# Side-chain changes in a nanobody against a Fibrobacter DUF4258 protein

An aspartate on a β-strand stood out in the largely uncharged site on the target, a DUF4258 domain-containing protein from an unclassified Fibrobacter. All structures and outcomes here were computed, and none was measured.

Target sequence: MYKGGSKQNIGVLTKAIRKGILYMNIKFSEHAKQRMHERGITEEQIIHFFVTNEGLLGLKLSDKDESNLLADALIDGKKYRLVYNAVEDILVTVFPLK

Starting nanobody, the first lead: QVQLVESGGGLVQAGGSLRLSCAASGSISRYPMQGWYRQAPGKQRELVAVILNERIIAYADSVEGRSTISSDNAKNTVYLQLSSLKPEDTAVYYCNARVVPEEDPTVTNKYWGQGTQVTVSS

This is the structural model for those sequences.
Amino acid sequence: MYKGGSKQNIGVLTKAIRKGILYMNIKFSEHAKQRMHERGITEEQIIHFFVTNEGLLGLKLSDKDESNLLADALIDGKKYRLVYNAVEDILVTVFPLK
Amino acid sequence: QVQLVESGGGLVQAGGSLRLSCAASGSISRYPMQGWYRQAPGKQRELVAVILNERIIAYADSVEGRSTISSDNAKNTVYLQLSSLKPEDTAVYYCNARVVPEEDPTVTNKYWGQGTQVTVSS
Repeated sequence: MYKGGSKQNIGVLTKAIRKGILYMNIKFSEHAKQRMHERGITEEQIIHFFVTNEGLLGLKLSDKDESNLLADALIDGKKYRLVYNAVEDILVTVFPLK
Repeated sequence: QVQLVESGGGLVQAGGSLRLSCAASGSISRYPMQGWYRQAPGKQRELVAVILNERIIAYADSVEGRSTISSDNAKNTVYLQLSSLKPEDTAVYYCNARVVPEEDPTVTNKYWGQGTQVTVSS
């Protein structure tokens, strides 16, 4: 299990980097940024999820878009589906699950 | 520096089996993501199978039940076993990995292999 940062603001991410906690270089579409803003999800939380898989509930490939992963994630106690394009390394969208 | 090299492609008859290998060079501490993609002529590259964080596996519907992705990370190698091959499985198969190198655990790098041709004849 890898060490990871899970904090939601810039100061906390900086502290995680100083501890040697890794994160991926993920691009975010403008649509994903809007959906994240509406739901109070930060880019740091998304990066932490993909680096550590903390909160991973399920993973499957999209049957309609050959490049997209559908990852179900528990973030701050709420369930979301993340639509991630693994070819282009871009978060396409995020939406809540029950 | 990491390089990925695929092997194991070739010509195979329909109904046959093939094992693809992807060997990574370099000192690697962990793999956040390891995957196989394929691209048939005139089509978009598609994800075939993926291992997330060395443990969570998913398959595209088109190959589920006919493929197995596995890894031997002590040998820096990921495999894709294909069985019950069909002509529509004909494609160039690429491996892709996200890698945390041992020399710098603060980075994650992405690499693609050059591809290996799989041709399934009827």

Numbering ran sequentially along each chain, without an antibody scheme. That aspartate, target D89, initially formed salt bridges with binder R98 and K110.

## 1. I57→T

Binder I57, in CDR2, had no stable contact with the target. The I57→T mutant probably bound about equally in the model. Threonine made no contact either, which likely explained the indifference, and the change was not kept.

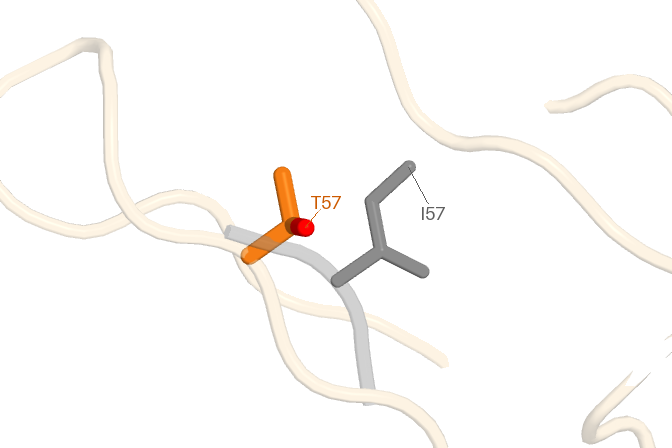
I57→T, with the old side chain gray and the new one orange; target residues, blue in close-ups, were too distant to draw. Dashes in these pictures mark polar contacts in a single prediction; a bond that most other predictions lack is treated as absent in the text.

## 2. S29→L

Binder S29, in CDR1, had no lasting target contact. Predicted affinity with S29→L: maintained. Leucine found no steady partner, and binder Y37 lost its hydrogen bond to the target A86 backbone at no apparent cost. The current lead stayed.

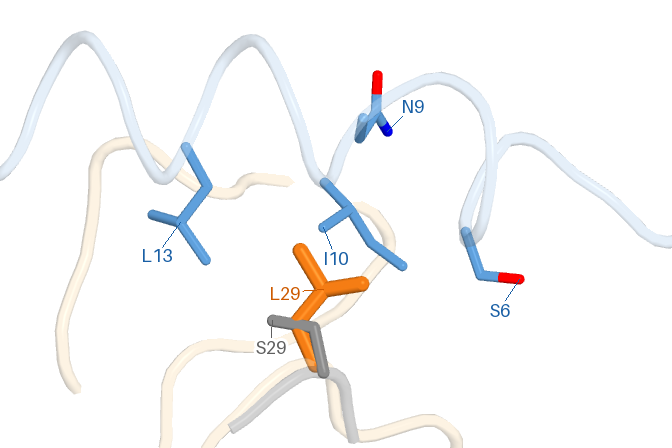
S29→L near target S6, N9, I10 and L13, with the old binder overlaid on the new pose.

## 3. P32→I

Binder P32, also in CDR1, did not consistently reach the target. With P32→I, affinity was predicted to rise sharply. Isoleucine packed against target V51, binder M33 reached target L69, and binder N53 hydrogen-bonded to the target F50 backbone. The added hydrophobic contact probably outweighed the loss of the binder Y37 hydrogen bond and the approach of binder E46 to like-charged target E66. This became the current lead.

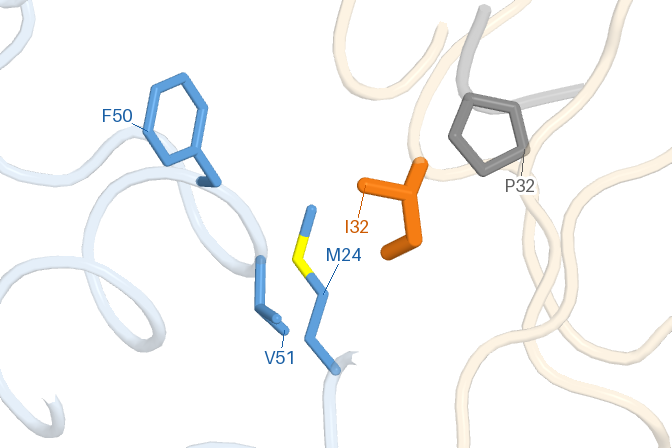
P32→I beside target M24, F50 and V51.

## 4. R30→S and L52→Q

Binder R30 (CDR1) touched target L13 and hydrogen-bonded to the target V51 backbone, while binder L52 (CDR2) lay against target N53 and L59. The model gave impaired binding for the pair. Serine lost steady contact, glutamine only grazed its neighbors, and binder N53 and K110 lost backbone hydrogen bonds to the target. Weaker packing was a plausible cause, but neither change was isolated. Both were dropped.

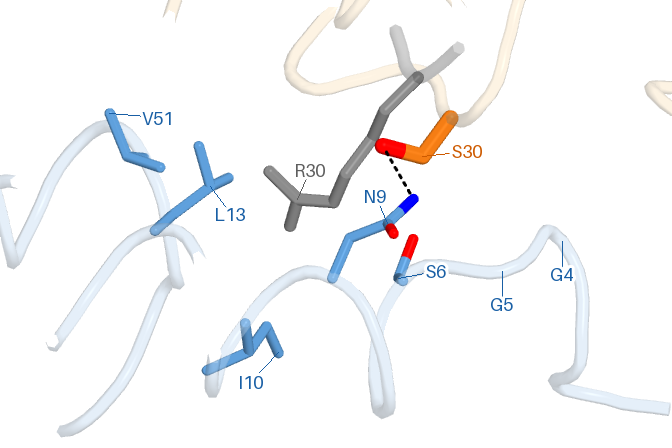
R30→S near target N9, I10, L13 and V51.

## 5. T108→A

Binder T108, in CDR3, only brushed target Y23 and M24. The T108→A mutant was predicted to bind better. Alanine packed against target L22 and formed a backbone-to-backbone hydrogen bond with target Y23, although binder N53 and K110 each lost a hydrogen bond. The smaller side chain probably let CDR3 settle against this strand. The mutant became the current lead.

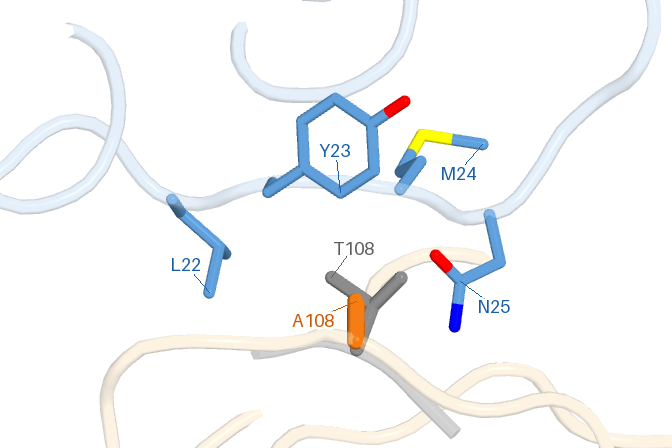
T108→A beside target L22, Y23, M24 and N25.

## 6. V50→M

Binder V50, in CDR2, lightly touched target L59, L61 and L69. Computed affinity with V50→M: worsened. Methionine merely grazed target L69 and A86, and binder L47 lost its packing on target A86, though other contacts appeared. A longer side chain may have fitted poorly here, and it was not kept.

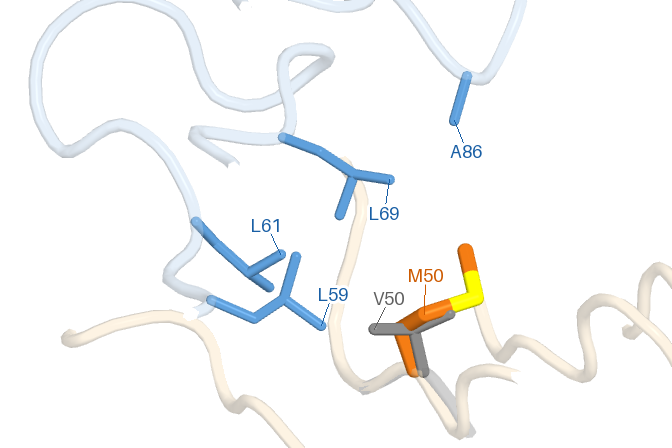
V50→M among target L59, L61, L69 and A86.

## 7. I56→Q

Binder I56, in CDR2, rested on target N53, L56 and L59. With I56→Q, affinity was expected to hold steady. Glutamine retained only the target L56 contact, but binder N53 regained its bond to the target F50 backbone and binder V107 reached target Y23. These gains may have offset the loss. The current lead stayed.

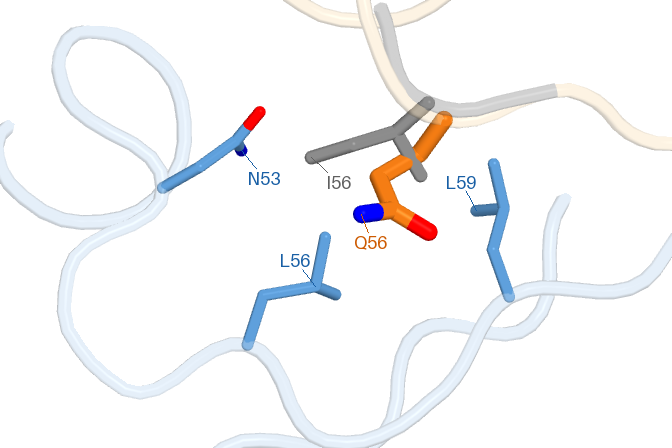
I56→Q beside target N53, L56 and L59.

## 8. K110→E

Binder K110, in CDR3, packed against target D89, formed a salt bridge with it and hydrogen-bonded to the target A86 backbone. The model reported impaired binding for K110→E. Glutamate hydrogen-bonded to target Y84 but placed a negative charge beside target D89. Repulsion was the likely penalty, and the change was discarded.

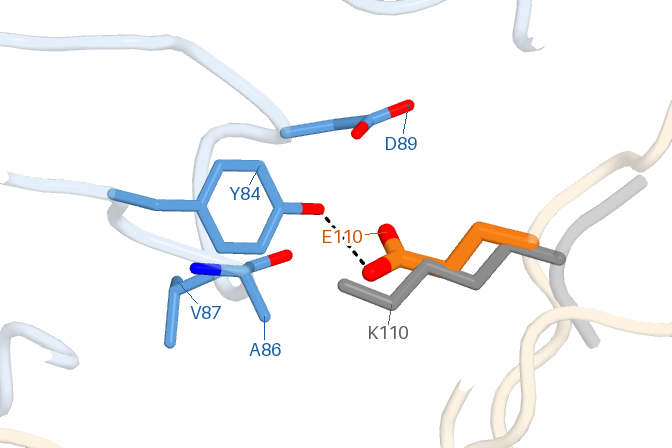
K110→E near target Y84, A86, V87 and D89.

## 9. R30→L

In the current lead, binder R30 hydrogen-bonded to the target V51 backbone. The R30→L mutant was predicted to bind about equally. Leucine traded that bond for packing on the target's helical L13, suggesting the bond was replaceable. The change was not adopted.

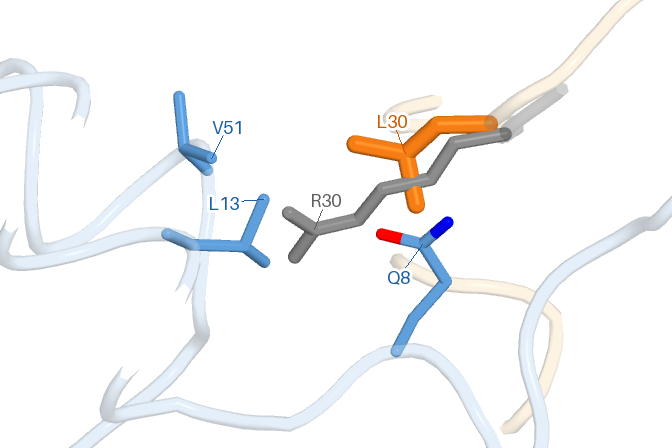
R30→L near target Q8, L13 and V51, with the old binder overlaid on the new pose.

## 10. V100→Y

Binder V100, in CDR3, lay against target L22. Predicted affinity with V100→Y: worsened. Tyrosine kept that contact and added a hydrogen bond to the target Y23 backbone, so the contacts did not explain the decline. Valine was retained.

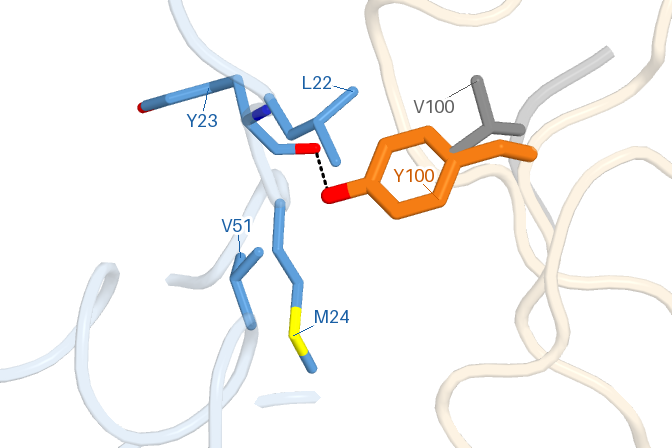
V100→Y near target L22, Y23, M24 and V51.

## 11. I32→S

Binder I32 sat against target L22 and V51 in the current lead. With I32→S, affinity was predicted to fall steeply. The mutant could not be placed reliably on the target, so its contacts were unknown. Small, polar serine presumably could not replace a hydrophobic anchor, and isoleucine stayed.

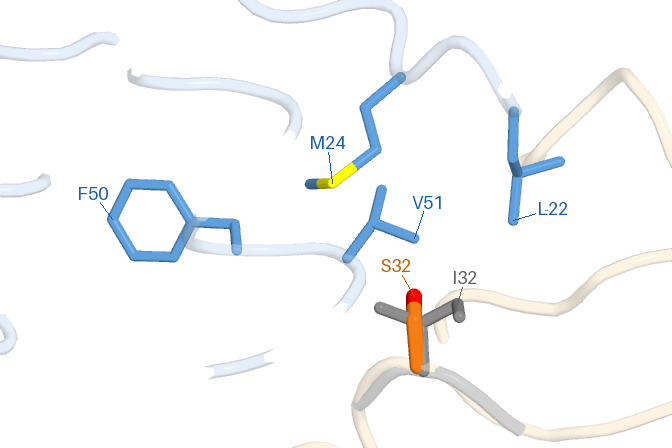
I32→S near target L22, M24, F50 and V51, with the mutant overlaid on the earlier design's pose.

## 12. R30→H

This change replaced binder R30, the hydrogen-bond donor to the target V51 backbone, with histidine. The model showed essentially unaltered binding. Like leucine, histidine packed against target L13, perhaps compensating for the missing bond. The current lead stayed.

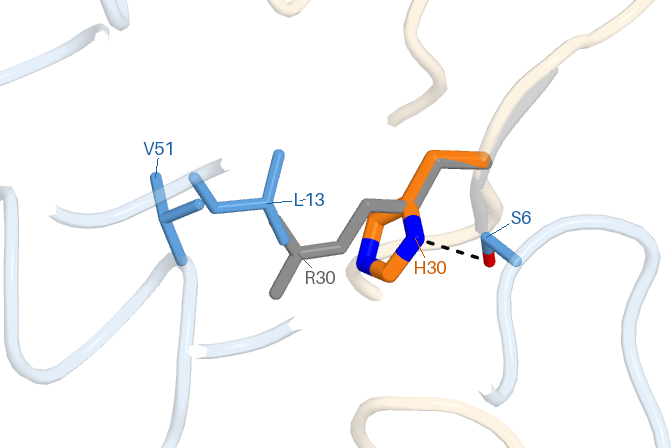
R30→H near target S6, L13 and V51, with the old binder overlaid on the new pose.

## 13. N53→S and R98→H

Binder N53 (CDR2) hydrogen-bonded to target N53 and the target V51 backbone. Binder R98 (CDR3) touched target M24 and formed a salt bridge with target D89. The double mutant probably bound worse in the model. Serine kept only the bond to target N53, and mostly neutral histidine kept only the target M24 contact. Either lost polar interaction could have been responsible, and both changes were dropped.

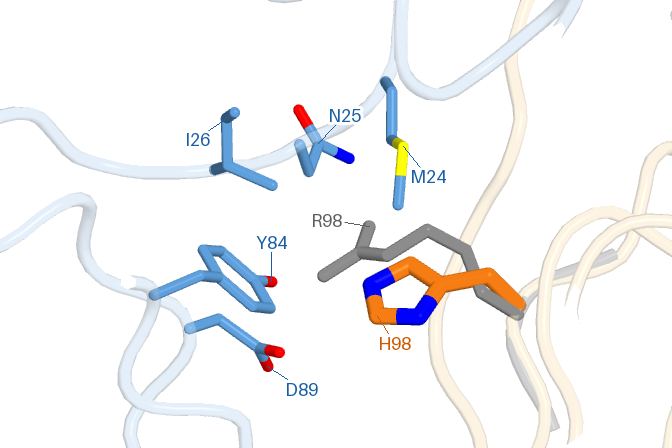
R98→H near target M24, N25, Y84 and D89, with the old binder overlaid on the new pose.

## 14. R30→F

Phenylalanine took the place of binder R30, which bonded to the target V51 backbone. Computed affinity with R30→F: maintained. The ring lay against target N9, V12 and L13, so packing again seemed to substitute for the bond without bettering it. Arginine stayed.

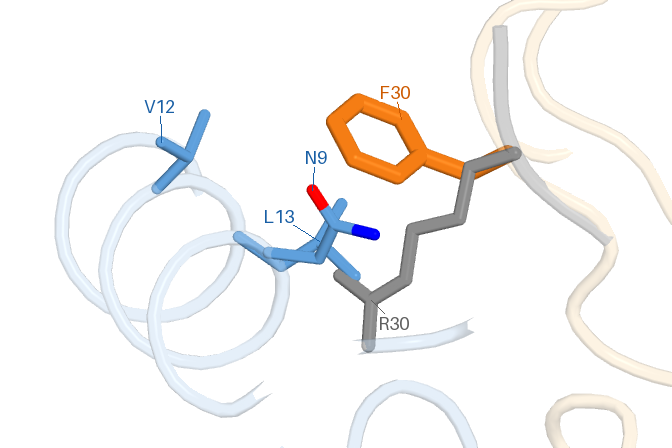
R30→F beside target N9, V12 and L13.

## 15. V50→Y and N53→Y

Binder V50 skimmed target L59, L61 and L69, while binder N53 hydrogen-bonded to target V51 and N53. With both changed to tyrosine, affinity was expected to drop sharply. Binder Y50 packed against target L69 and A86, but binder Y53 lost both bonds and only brushed target N53. Excess bulk and lost hydrogen bonds may both have contributed. Neither change was kept.

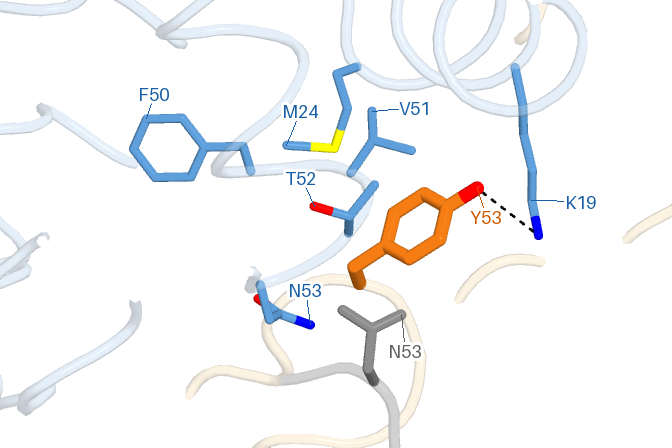
N53→Y near target F50, V51, T52 and N53.

## 16. L52→R and I56→M

Binder L52 and I56 both packed against target N53 and L59, and I56 also touched target L56. The model gave severely impaired binding for the pair. Arginine hydrogen-bonded to target N53 and the target F49 and F50 backbones, while methionine lay on target L56, G58 and L59. However, the pose shifted and binder N53 lost its bond to target V51. The longer side chains may have displaced CDR2, though their effects were inseparable. Both were dropped.

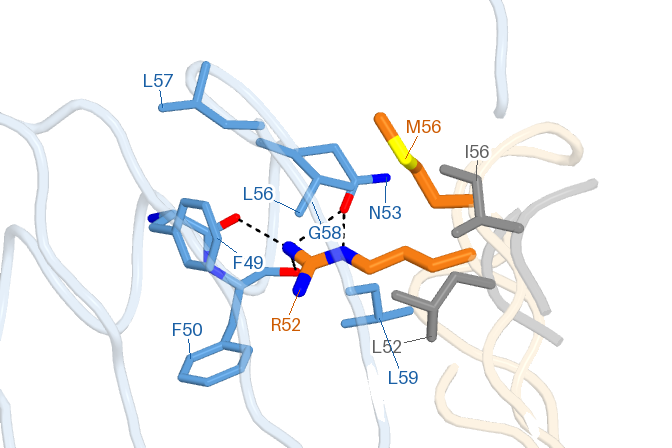
L52→R and I56→M near target F49, F50, N53, L56 and L59.

## 17. T106→A and K110→L

In CDR3, binder T106 shared a backbone hydrogen bond with target Y23, and binder K110 engaged target A86 and D89. The double mutant was predicted to bind better. Alanine bonded backbone-to-backbone with both target I21 and Y23. Leucine packed against target A86 and D89, and binder R98 gained a hydrogen bond to target Y84. Neither change could be credited alone, but the lysine's salt bridge was apparently dispensable in this combination. Both were carried forward.

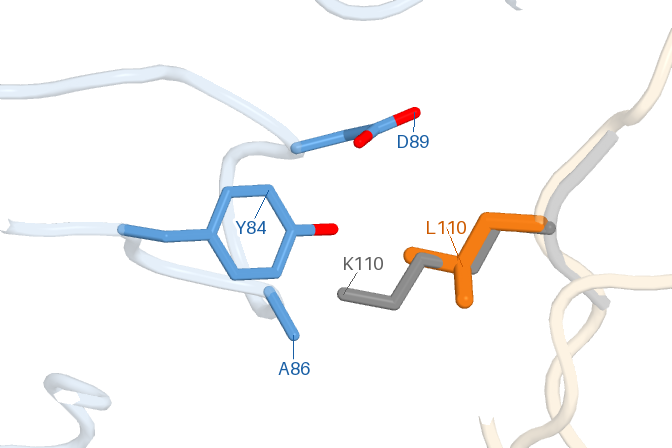
K110→L near target Y84, A86 and D89, with the old binder overlaid on the new pose.

## The final design

The best design carried P32→I, T106→A, T108→A and K110→L. It was predicted to bind far better than the start, with a confidently modelled interface.

Final sequence: QVQLVESGGGLVQAGGSLRLSCAASGSISRYIMQGWYRQAPGKQRELVAVILNERIIAYADSVEGRSTISSDNAKNTVYLQLSSLKPEDTAVYYCNARVVPEEDPAVANLYWGQGTQVTVSS

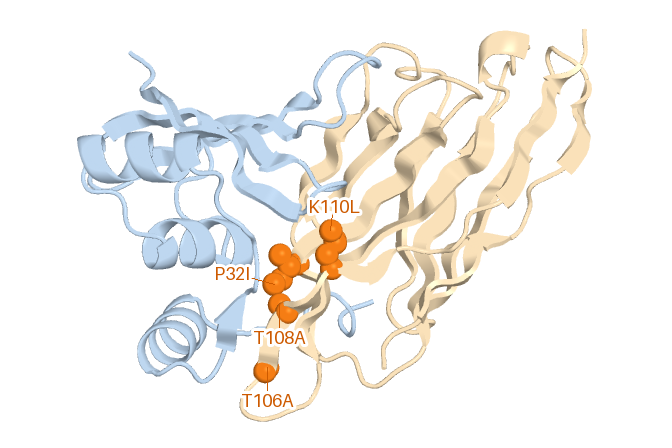
The final complex, with the target pale blue, the binder pale orange and side chains differing from the start as orange spheres.

## What the target wanted

The predictions most clearly favored a hydrophobic side chain, isoleucine, at binder position 32 against target V51. They also favored CDR3 backbone pairing with target I21 and Y23, with alanine at binder 108 and possibly 106. Near target D89, the best design kept binder R98 as the salt-bridge partner and placed leucine at 110, where a negative charge was disfavored.

In CDR2, binder L52 and I56 covered target L59 while binder N53 supplied hydrogen bonds, although most evidence there came from paired changes. Binder position 30 accepted several sizeable side chains, and 29, 56 and 57 each tolerated the substitution tried. The predictions argued against serine at binder 32, against side chains larger than valine at 50 and 100, and against assuming that extra hydrogen bonds meant tighter binding.